# Shaping an antibody against a Tox-MPTase3 domain protein

The starting design is an antibody Fv modelled against a Tox-MPTase3 domain-containing protein from Alphaproteobacteria, where it sits across an N-terminal helix and the neighboring strands. All structures and binding outcomes here are computed predictions, not laboratory measurements.

Target: MRMSFVDQALFRKFRTYVKDDMPEVAKVGKIRRAFQRYGQLDRASLERALRWGEQPTIDVTPLSGSYGEFVPTPGNNVIKIDTDLVRKFEAGTDLVKTRSGAKVHLAGVTILHEMIHWADNIDGTDYPGEEGEKFERMVYGKVLHL

Starting design: VH: QVQLQESGPGLVAPSQSLSITCTVSGFSLTDYVVNWVRQPPGKGLEWLGMIDSEGDTYYNSALKSRLSISKDNSKSQVFLKMNSLHTDDTARYYCARLSEIFIRYWGQGTTVTVSS VL: DIVLTQSPASLSASVGETVTITCRASGNVLRRLAWYQQKQGKSPQLLVYYANRLADGVPSRFSGSGSGTQYSLKINSLQPDDFGSYYCQHNFFPLTFGGGTKLEIK

Modelled complex:
């Protein structure tokens, strides 16, 4: 994963989370199986995508009515994350509970949700549908929101 | 009132080092990102680098080997150091603060001439 | 790194005319584009950010537009105070200014 210098400088806790914590999610078997099933992405490709300096790019930008966005055009490697959600991450107010009651960062859930669409788009087509929501149900037990 | 003011040596010999101080007021360096930008006489603007609220630095890749940005939060000062000066480094040097993700507030700039 | 190319490099126009300055990026800058005005001997001043949002205190005769790799600054009904240089700037990968456009008013 990559971020612009300005996003790294302005969203320092989020930068550290993307750089240091996001790569560790590849160690979670349920997350790997969900990416294989809903994103058609194998373990090695998931590990590569989560490594700092690799595609995709995380763009922190204002969004209307969504936490994240991926536009399935050929060759698109940009995942957009809503600026207000990232500000809540920075303040520690984006924590949500899974079905089991564990707390997770909605900003991180949103990144992985959009990565499902990014991964599915690698072959030049994104299959429209709720594959990101299916990912969330499989991994977290429900679709997460604030 | 947000203010930035640059102070530099004016004249520096080639191969020497340049040191410029940006003194800020109206905001805390622990809350904002400060950029350095230069402008050679009669030419355009060139981004040099920036320092964030916690002191991490980000540089123009073409100049990175010669640049060092640092700060002293207690003195409200940001420092630019450039080594191995050439006559092409003659420019007006600005410090400037971000607002959100864009540069909003500029100092007046200080002119540095690199000449024998 | 994404390079910005401005055109024209210089422009002459009369008071009351409308002018358009363009900025082309070598890659998508995702509307992370700003426009600055610099009057002779002065520091740059922010005019437009996020491609089309006016900075506080900027007259509504200035407008920005564009997306992807192509952006424009339009100045309606030119005033004598609009004389100077104009720069586009992106902050995506990394931070880069365009080469500038010098606006001379007749």
């Amino acid at each position: 994963m990559r971020m612009s210098f300005v996003d790294q400088a302005l969203f320092r806790k989020f930068r550290t989370y993307v750089k240091d914590d996001m790569p560790e999610v590849a160690k979670v078997g349920k997350i790997r199986r969900a990416f294989q099933r809903y994103g058609q992405l194998d373990r090695a490709s998931l590990e590569r995508a989560l490594r700092w300096g690799e595609q995709p790019t995380i763009d922190v930008t204002p969004l209307s009515g969504s936490y994240g966005e991926f536009v399935p055009t050929p060759g698109n490697n940009v995942i957009k994350i809503d600026t207000d959600l990232v500000r809540k991450f920075e303040a520690g107010t984006d924590l949500v509970k899974t079905r089991s009651g564990a707390k997770v960062h909605l900003a991180g859930v949103t990144i992985l949700h959009e990565m499902i669409h990014w991964a599915d788009n690698i072959d030049g087509t994104d299959y429209p549908g709720e594959e990101g929501e299916k990912f969330e149900r499989m991994v977290y037990g429900k679709v997460l929101h604030l | 009132q947000v203010q930035l003011q640059e102070s530099g040596p004016g004249l520096v010999a080639p191969s020497q080092s340049l040191s410029i101080t940006c003194t800020v007021s109206g905001f805390s360096l622990t809350d904002y990102v400060v950029n350095w930008v230069r402008q050679p006489p009669g030419k355009g603007l060139e981004w040099l680098g920036m320092i964030d609220s916690e002191g991490d630095t980000y540089y123009n890749s073409a100049l990175k080997s010669r640049l060092s940005i640092s700060k002293d939060n207690s003195k409200s000062q940001v420092f630019l150091k450039m080594n191995s000066l050439h006559t092409d480094d003659t420019a007006r040097y600005y410090c400037a603060r971000l607002s959100e993700i864009f540069i909003r507030y500029w100092g007046q700039g200080t002119t540095v001439t690199v000449s024998s | 790194d994404i390079v910005l190319t401005q055109s024209p490099a210089s422009l002459s126009a009369s008071v009351g005319e409308t002018v358009t300055i363009t900025c082309r990026a070598s890659g998508n800058v995702l509307r992370r584009l700003a426009w600055y005005q610099q009057k002779q001997g002065k520091s740059p001043q922010l005019l437009v950010y996020y491609a089309n949002r006016l900075a506080d205190g900027v007259p509504s005769r200035f407008s920005g537009s564009g997306s992807g790799t192509q952006y424009s600054l339009k100045i309606n009904s030119l005033q004598p105070d609009d004389f100077g240089s104009y720069y586009c700037q992106h902050n995506f990968f990394p931070l880069t200014f365009g080469g500038g456009t010098k606006l001379e008013i007749k």

Numbering is sequential along each chain. Antibody residues are marked heavy or light, and unmarked residues belong to the target.

The helix offers a hydrophobic face, F5, V6, A9 and L10, which the antibody covers mostly with nonpolar side chains. Charges flank this patch. On one side, heavy D52 and heavy D56 pair with R12, and heavy D56 also reaches R15. On the other, light R32 pairs with D7 and D59.

## 1. Heavy V33->M

Heavy V33, in CDR-H1, rests against A9. Per the model, methionine here probably lowers affinity for the target sharply.

The variant cannot be placed reliably on the target. A likely explanation is that the space facing A9 suits a compact valine and cannot hold a longer side chain. The starting design remains the running best.

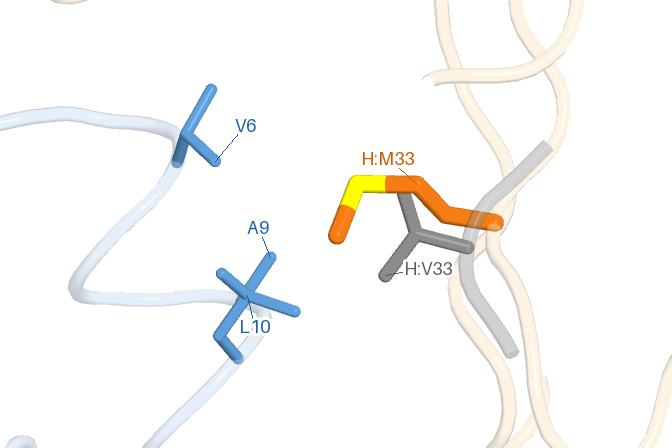
Heavy V33->M near V6, A9 and L10, with the old side chain gray, the new one orange and target residues blue. These views use one predicted model apiece and draw its polar contacts as dashes; the discussion ignores those that don't recur across predictions.

## 2. Heavy E54->K + heavy Y58->W + heavy L98->I + heavy I101->A

Heavy E54 lies against R12, while heavy Y58 covers F5, Q8 and A9 and hydrogen bonds to R15. Heavy L98 touches L10, and heavy I101 touches V6 and L10. Put simply, these mutations are predicted to make the antibody stick more tightly.

Heavy K54 still meets R12. Heavy W58 keeps the tyrosine's packing, leans on R15 and hydrogen bonds to Q8. Heavy I98 spans V6 and L10, which heavy A101 only grazes. Elsewhere, heavy M50 reaches A9, heavy D52 gains a salt bridge to R15, and light R53 meets P62.

The helix may be better seated, though no single mutation can take the credit. All four carry forward in the new running best.

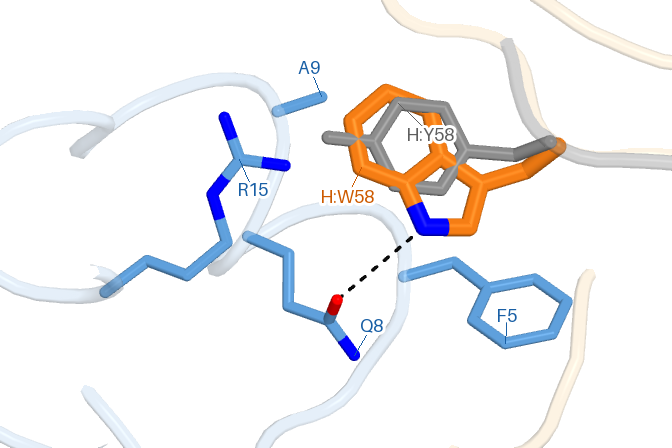
Heavy Y58->W beside F5, Q8, A9 and R15.

## 3. Light R53->N

Light R53, in CDR-L2, lies against the loop residue P62. The modelled interface after this mutation is plausibly as stable as before.

Asparagine makes no lasting contact, and heavy W47 slips off F5, suggesting that neither lost contact is essential. The running best keeps arginine.

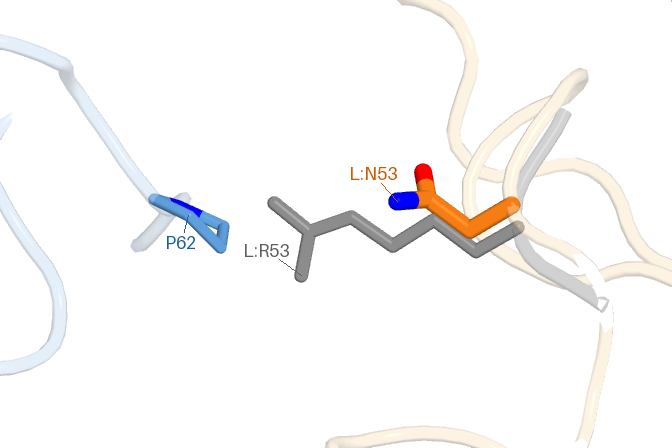
Light R53->N near P62.

## 4. Light R32->K

Light R32, in CDR-L1, forms salt bridges with D7 and D59 and hydrogen bonds to the V60 backbone. Per the model, lysine probably lowers affinity.

Lysine keeps the same partners, so the contacts alone do not explain the drop. Arginine's broad, flat guanidinium group may engage them with better geometry than a single amine can. Arginine stays.

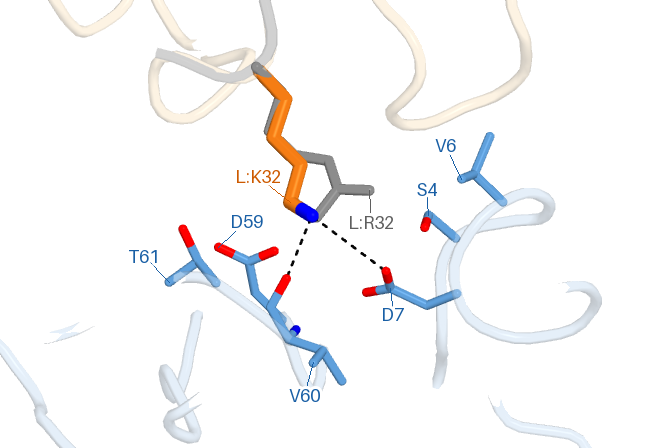
Light R32->K among D7, D59 and V60.

## 5. Heavy D52->A + light Y50->D + light R53->V + light F93->G

Heavy D52 touches A9 and pairs with R12 and R15. Light Y50 and light R53 rest on P62, and light F93 covers R2, M3, S4 and T57. Put simply, this variant is expected to stick less tightly.

Heavy A52 retains only A9, P62 is released, and light G93 merely brushes F5. Heavy W47 loses F5 and heavy W58 loses R15. A new backbone hydrogen bond between light F92 and F5 apparently cannot repay the lost charge pairing and aromatic surface. Nothing carries forward.

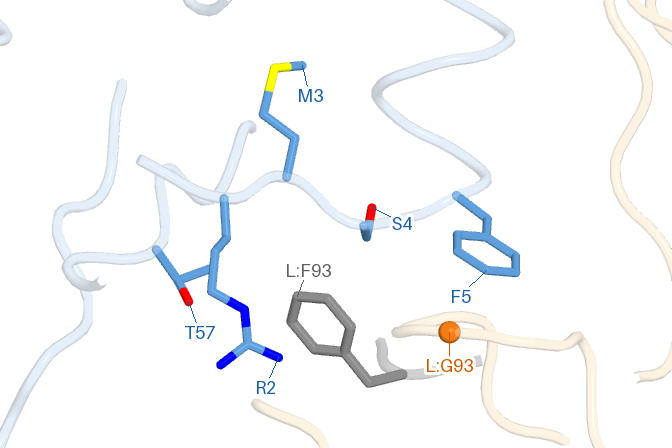
Light F93->G with R2, M3, S4, F5 and T57.

## 6. Heavy W58->F

Heavy W58, in CDR-H2, spreads over F5, Q8, A9 and R15 and hydrogen bonds to Q8. With phenylalanine, the predicted interface is plausibly just as stable.

The smaller ring still covers F5, Q8 and A9, giving up R15 and the hydrogen bond. Aromatic packing on the helix seems to be the main job here. The running best retains tryptophan.

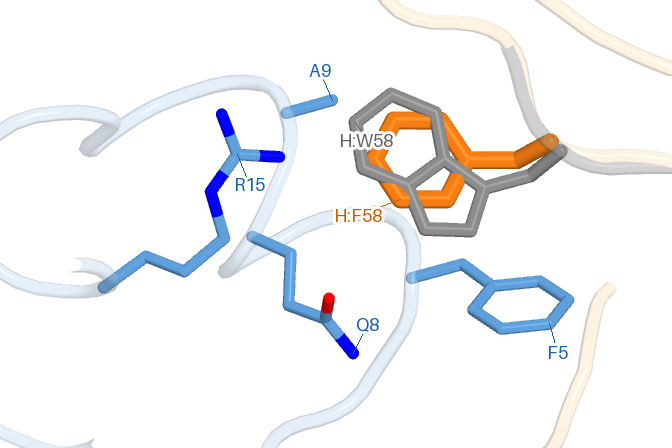
Heavy W58->F beside F5, Q8, A9 and R15.

## 7. Heavy E100->N

Heavy E100 sits in CDR-H3 without a consistent target partner. Per the model, asparagine probably does not alter affinity.

The new side chain only skims R87, which suggests a peripheral position whose charge matters little. The mutation is not kept.

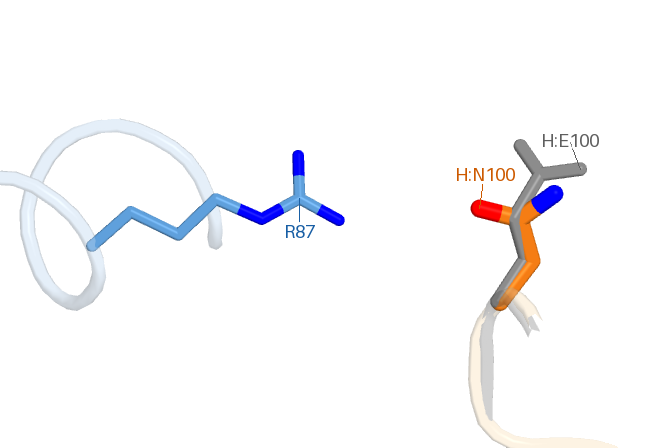
Heavy E100->N near R87.

## 8. Heavy S53->W + heavy D56->G + heavy W58->S + light F92->M

Heavy S53 grazes R12, heavy D56 pairs with R12 and R15, heavy W58 covers the helix, and light F92 touches T57. Put simply, the antibody is predicted to stick far less tightly.

No dependable bound arrangement emerges. Stripping an acid and an aromatic ring from CDR-H2 while adding bulk nearby could undo its hold on the helix, though the effects cannot be separated. The running best stands.

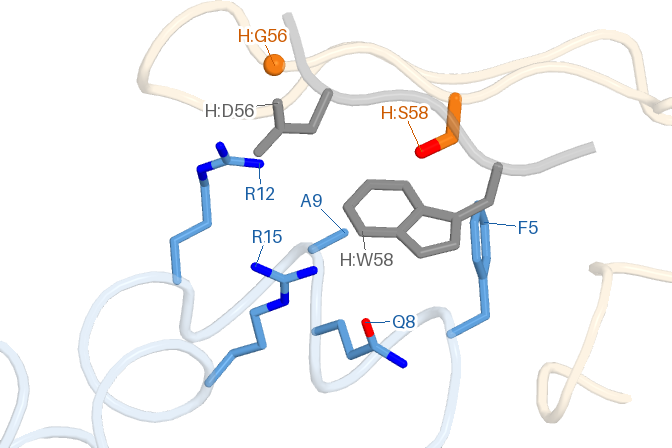
Heavy W58->S + heavy D56->G with F5, Q8, A9, R12 and R15.

## 9. Heavy D52->Q + heavy Y59->F + light N91->I + light P94->I

Heavy D52 pairs with R12 and R15, heavy Y59 skims F5, light N91 touches V6, and light P94 rests on F5. The computed interface after these mutations is plausibly much less stable.

Heavy Q52 touches A9 and R12 and hydrogen bonds to the A9 backbone, but forms no salt bridges. The other mutated positions keep their partners. Nearby light-chain packing shifts, gaining at V78 and losing at T57, D59 and P62, while light F93 adds a backbone hydrogen bond to F5. Lost charge and a CDR-L3 deprived of its rigid proline are both possible causes. The variant is dropped.

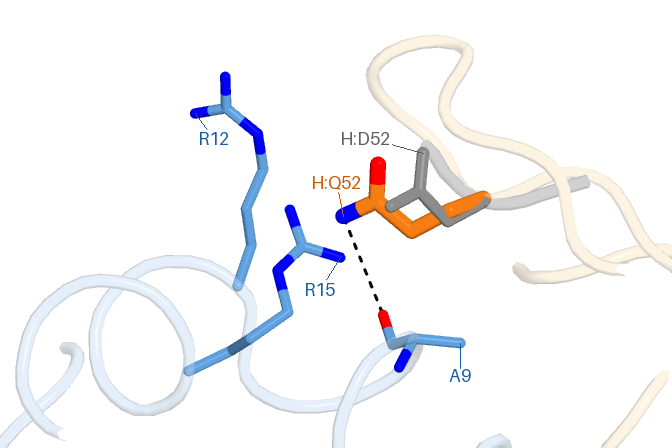
Heavy D52->Q beside A9, R12 and R15.

## 10. Heavy W58->E + light R32->Y + light N91->L + light L95->N

Heavy W58 covers the helix, light R32 links D7 and D59, and light N91 and light L95 both touch V6. Per the model, this set probably lowers affinity greatly.

The antibody's placement becomes uncertain. Presumably it suffers from losing the positive charge between the target's aspartates and from putting polar groups against F5 and V6. None of these mutations is retained.

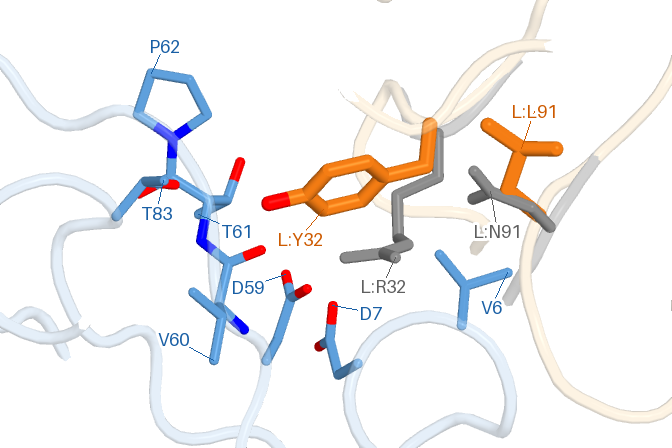
Light R32->Y + light N91->L, laid onto the earlier design's pose near V6, D7, D59 and V60.

## 11. Light R32->Q + light Y50->D + light F93->P + light L95->N

Light R32 holds D7 and D59, light Y50 meets P62, light F93 covers the target's N-terminus and T57, and light L95 touches V6. Put simply, this variant is expected to stick much less tightly.

The model finds no convincing way to seat it. The light chain gives up charge pairing and nonpolar surface together, likely weakening several footholds at once. The running best is unchanged.

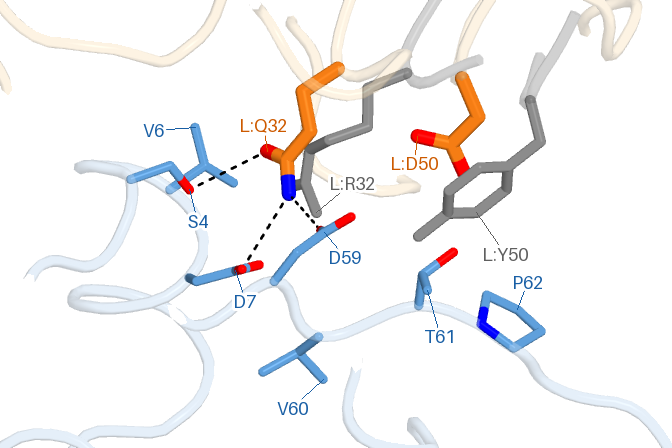
Light R32->Q + light Y50->D with D7, D59, V60 and P62.

## 12. Heavy K54->Q + heavy A101->Q + light Y50->Q + light N91->Y

Heavy K54 touches R12, heavy A101 grazes V6 and L10, light Y50 meets P62, and light N91 rests on V6. The modelled interface afterward is plausibly less stable.

Heavy Q54 keeps R12, and heavy Q101 presses against V6 and L10 while hydrogen bonding to D7 and the V60 backbone. However, light Y91 only brushes S4 and V6, light Q50 and light R53 leave P62, and heavy M50 loses A9. Extra bulk around V6 may disturb the surrounding fit. The variant is set aside.

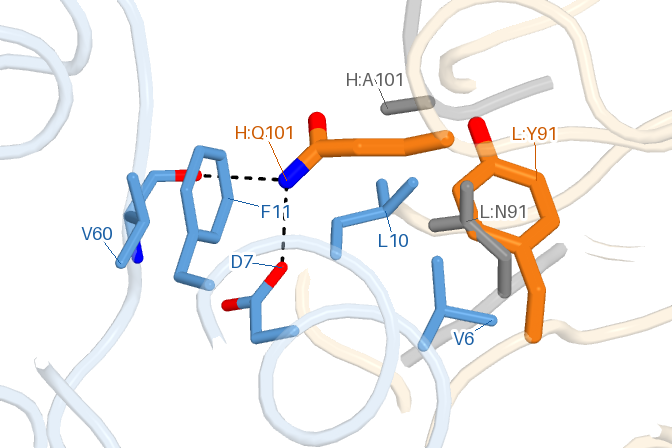
Heavy A101->Q + light N91->Y around V6, D7, L10 and V60.

## 13. Heavy S53->T + heavy K54->E + heavy F102->Y + heavy I103->M

Heavy S53 skims R12 and heavy K54 lies against it, while heavy F102 and heavy I103 have no regular target partner. Per the model, these mutations probably lower affinity by a wide margin.

The contacts are essentially unchanged and do not explain the result. Altered loop shape is one possibility. The running best stays.

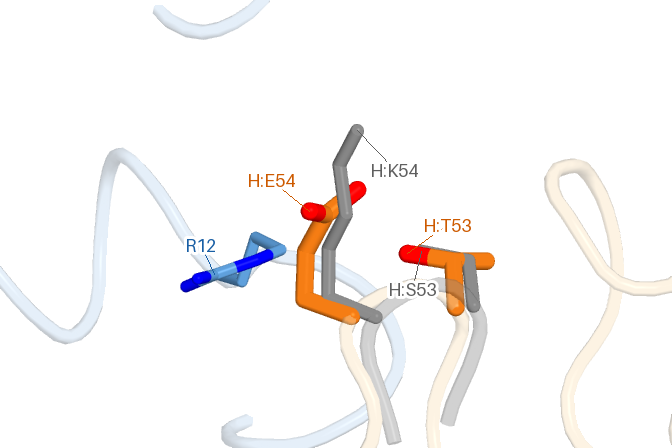
Heavy K54->E + heavy S53->T beside R12.

## 14. Light L30->Y

Light L30, in CDR-L1, lies on the strand residues D59 and V78. Put simply, tyrosine is predicted to make the antibody stick more tightly.

Light Y30 keeps V78 and trades the D59 contact for a hydrogen bond to the loop residue N76. A ring tipped with a hydroxyl seems well suited to this partly nonpolar, partly polar edge. The mutation joins the running best.

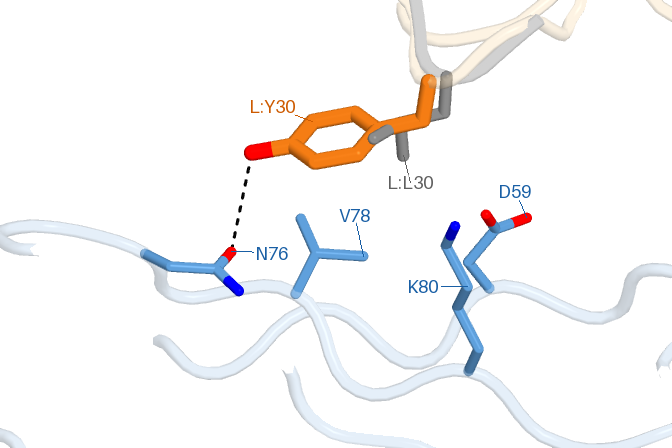
Light L30->Y with D59, N76, V78 and K80.

## 15. Heavy D56->I + light R32->V + light F93->Y + light L95->I

Heavy D56 pairs with R12 and R15. Light R32 engages D7, D59, V60 and now S4. Light F93 covers the N-terminus and T57, and light L95 touches V6. The predicted interface after these mutations is plausibly far less stable.

No trustworthy complex results. Hydrophobic residues replace salt-bridging ones on both flanks of the helix, a likelier cause than the milder CDR-L3 swaps, though none is tested alone. The variant is not kept.

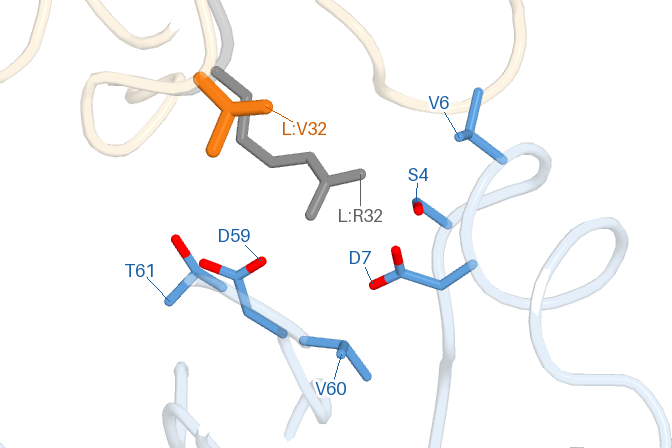
Light R32->V, laid onto the earlier design's pose near S4, D7, D59 and V60.

## The final design

The overall best is variant 14, predicted to bind far better than the start. It carries heavy E54->K + heavy Y58->W + heavy L98->I + heavy I101->A + light L30->Y.

Final design: VH: QVQLQESGPGLVAPSQSLSITCTVSGFSLTDYVVNWVRQPPGKGLEWLGMIDSKGDTWYNSALKSRLSISKDNSKSQVFLKMNSLHTDDTARYYCARISEAFIRYWGQGTTVTVSS VL: DIVLTQSPASLSASVGETVTITCRASGNVYRRLAWYQQKQGKSPQLLVYYANRLADGVPSRFSGSGSGTQYSLKINSLQPDDFGSYYCQHNFFPLTFGGGTKLEIK

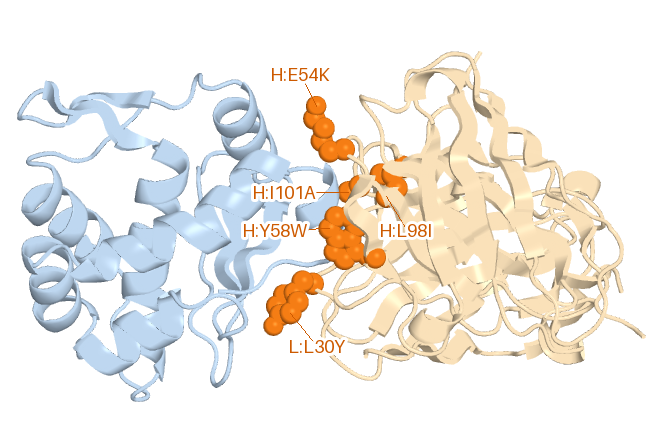
The final complex, with the target pale blue, the antibody pale orange and side chains that differ from the start as orange spheres.

## What this target wants

The predictions favor a snug, mostly nonpolar cradle for F5, V6, A9 and L10. That means a compact valine at heavy 33 and an aromatic ring at heavy 58, supported by heavy M50, heavy I98, light P94 and light L95.

They also favor matched charges on either flank. Arginine at light 32 serves D7 and D59 better than even lysine does. Aspartates at heavy 52 and heavy 56 appear to suit R12 and R15, although that evidence comes from combined mutations. At the edges, tyrosine at light 30 fits N76 and V78, and light F93 covers the N-terminus. Light 53 and heavy 100 each tolerate asparagine.

The predictions argue against lengthening heavy 33 and, less directly, against neutralizing the salt bridges, removing interface rings or crowding V6 with bulky or polar replacements.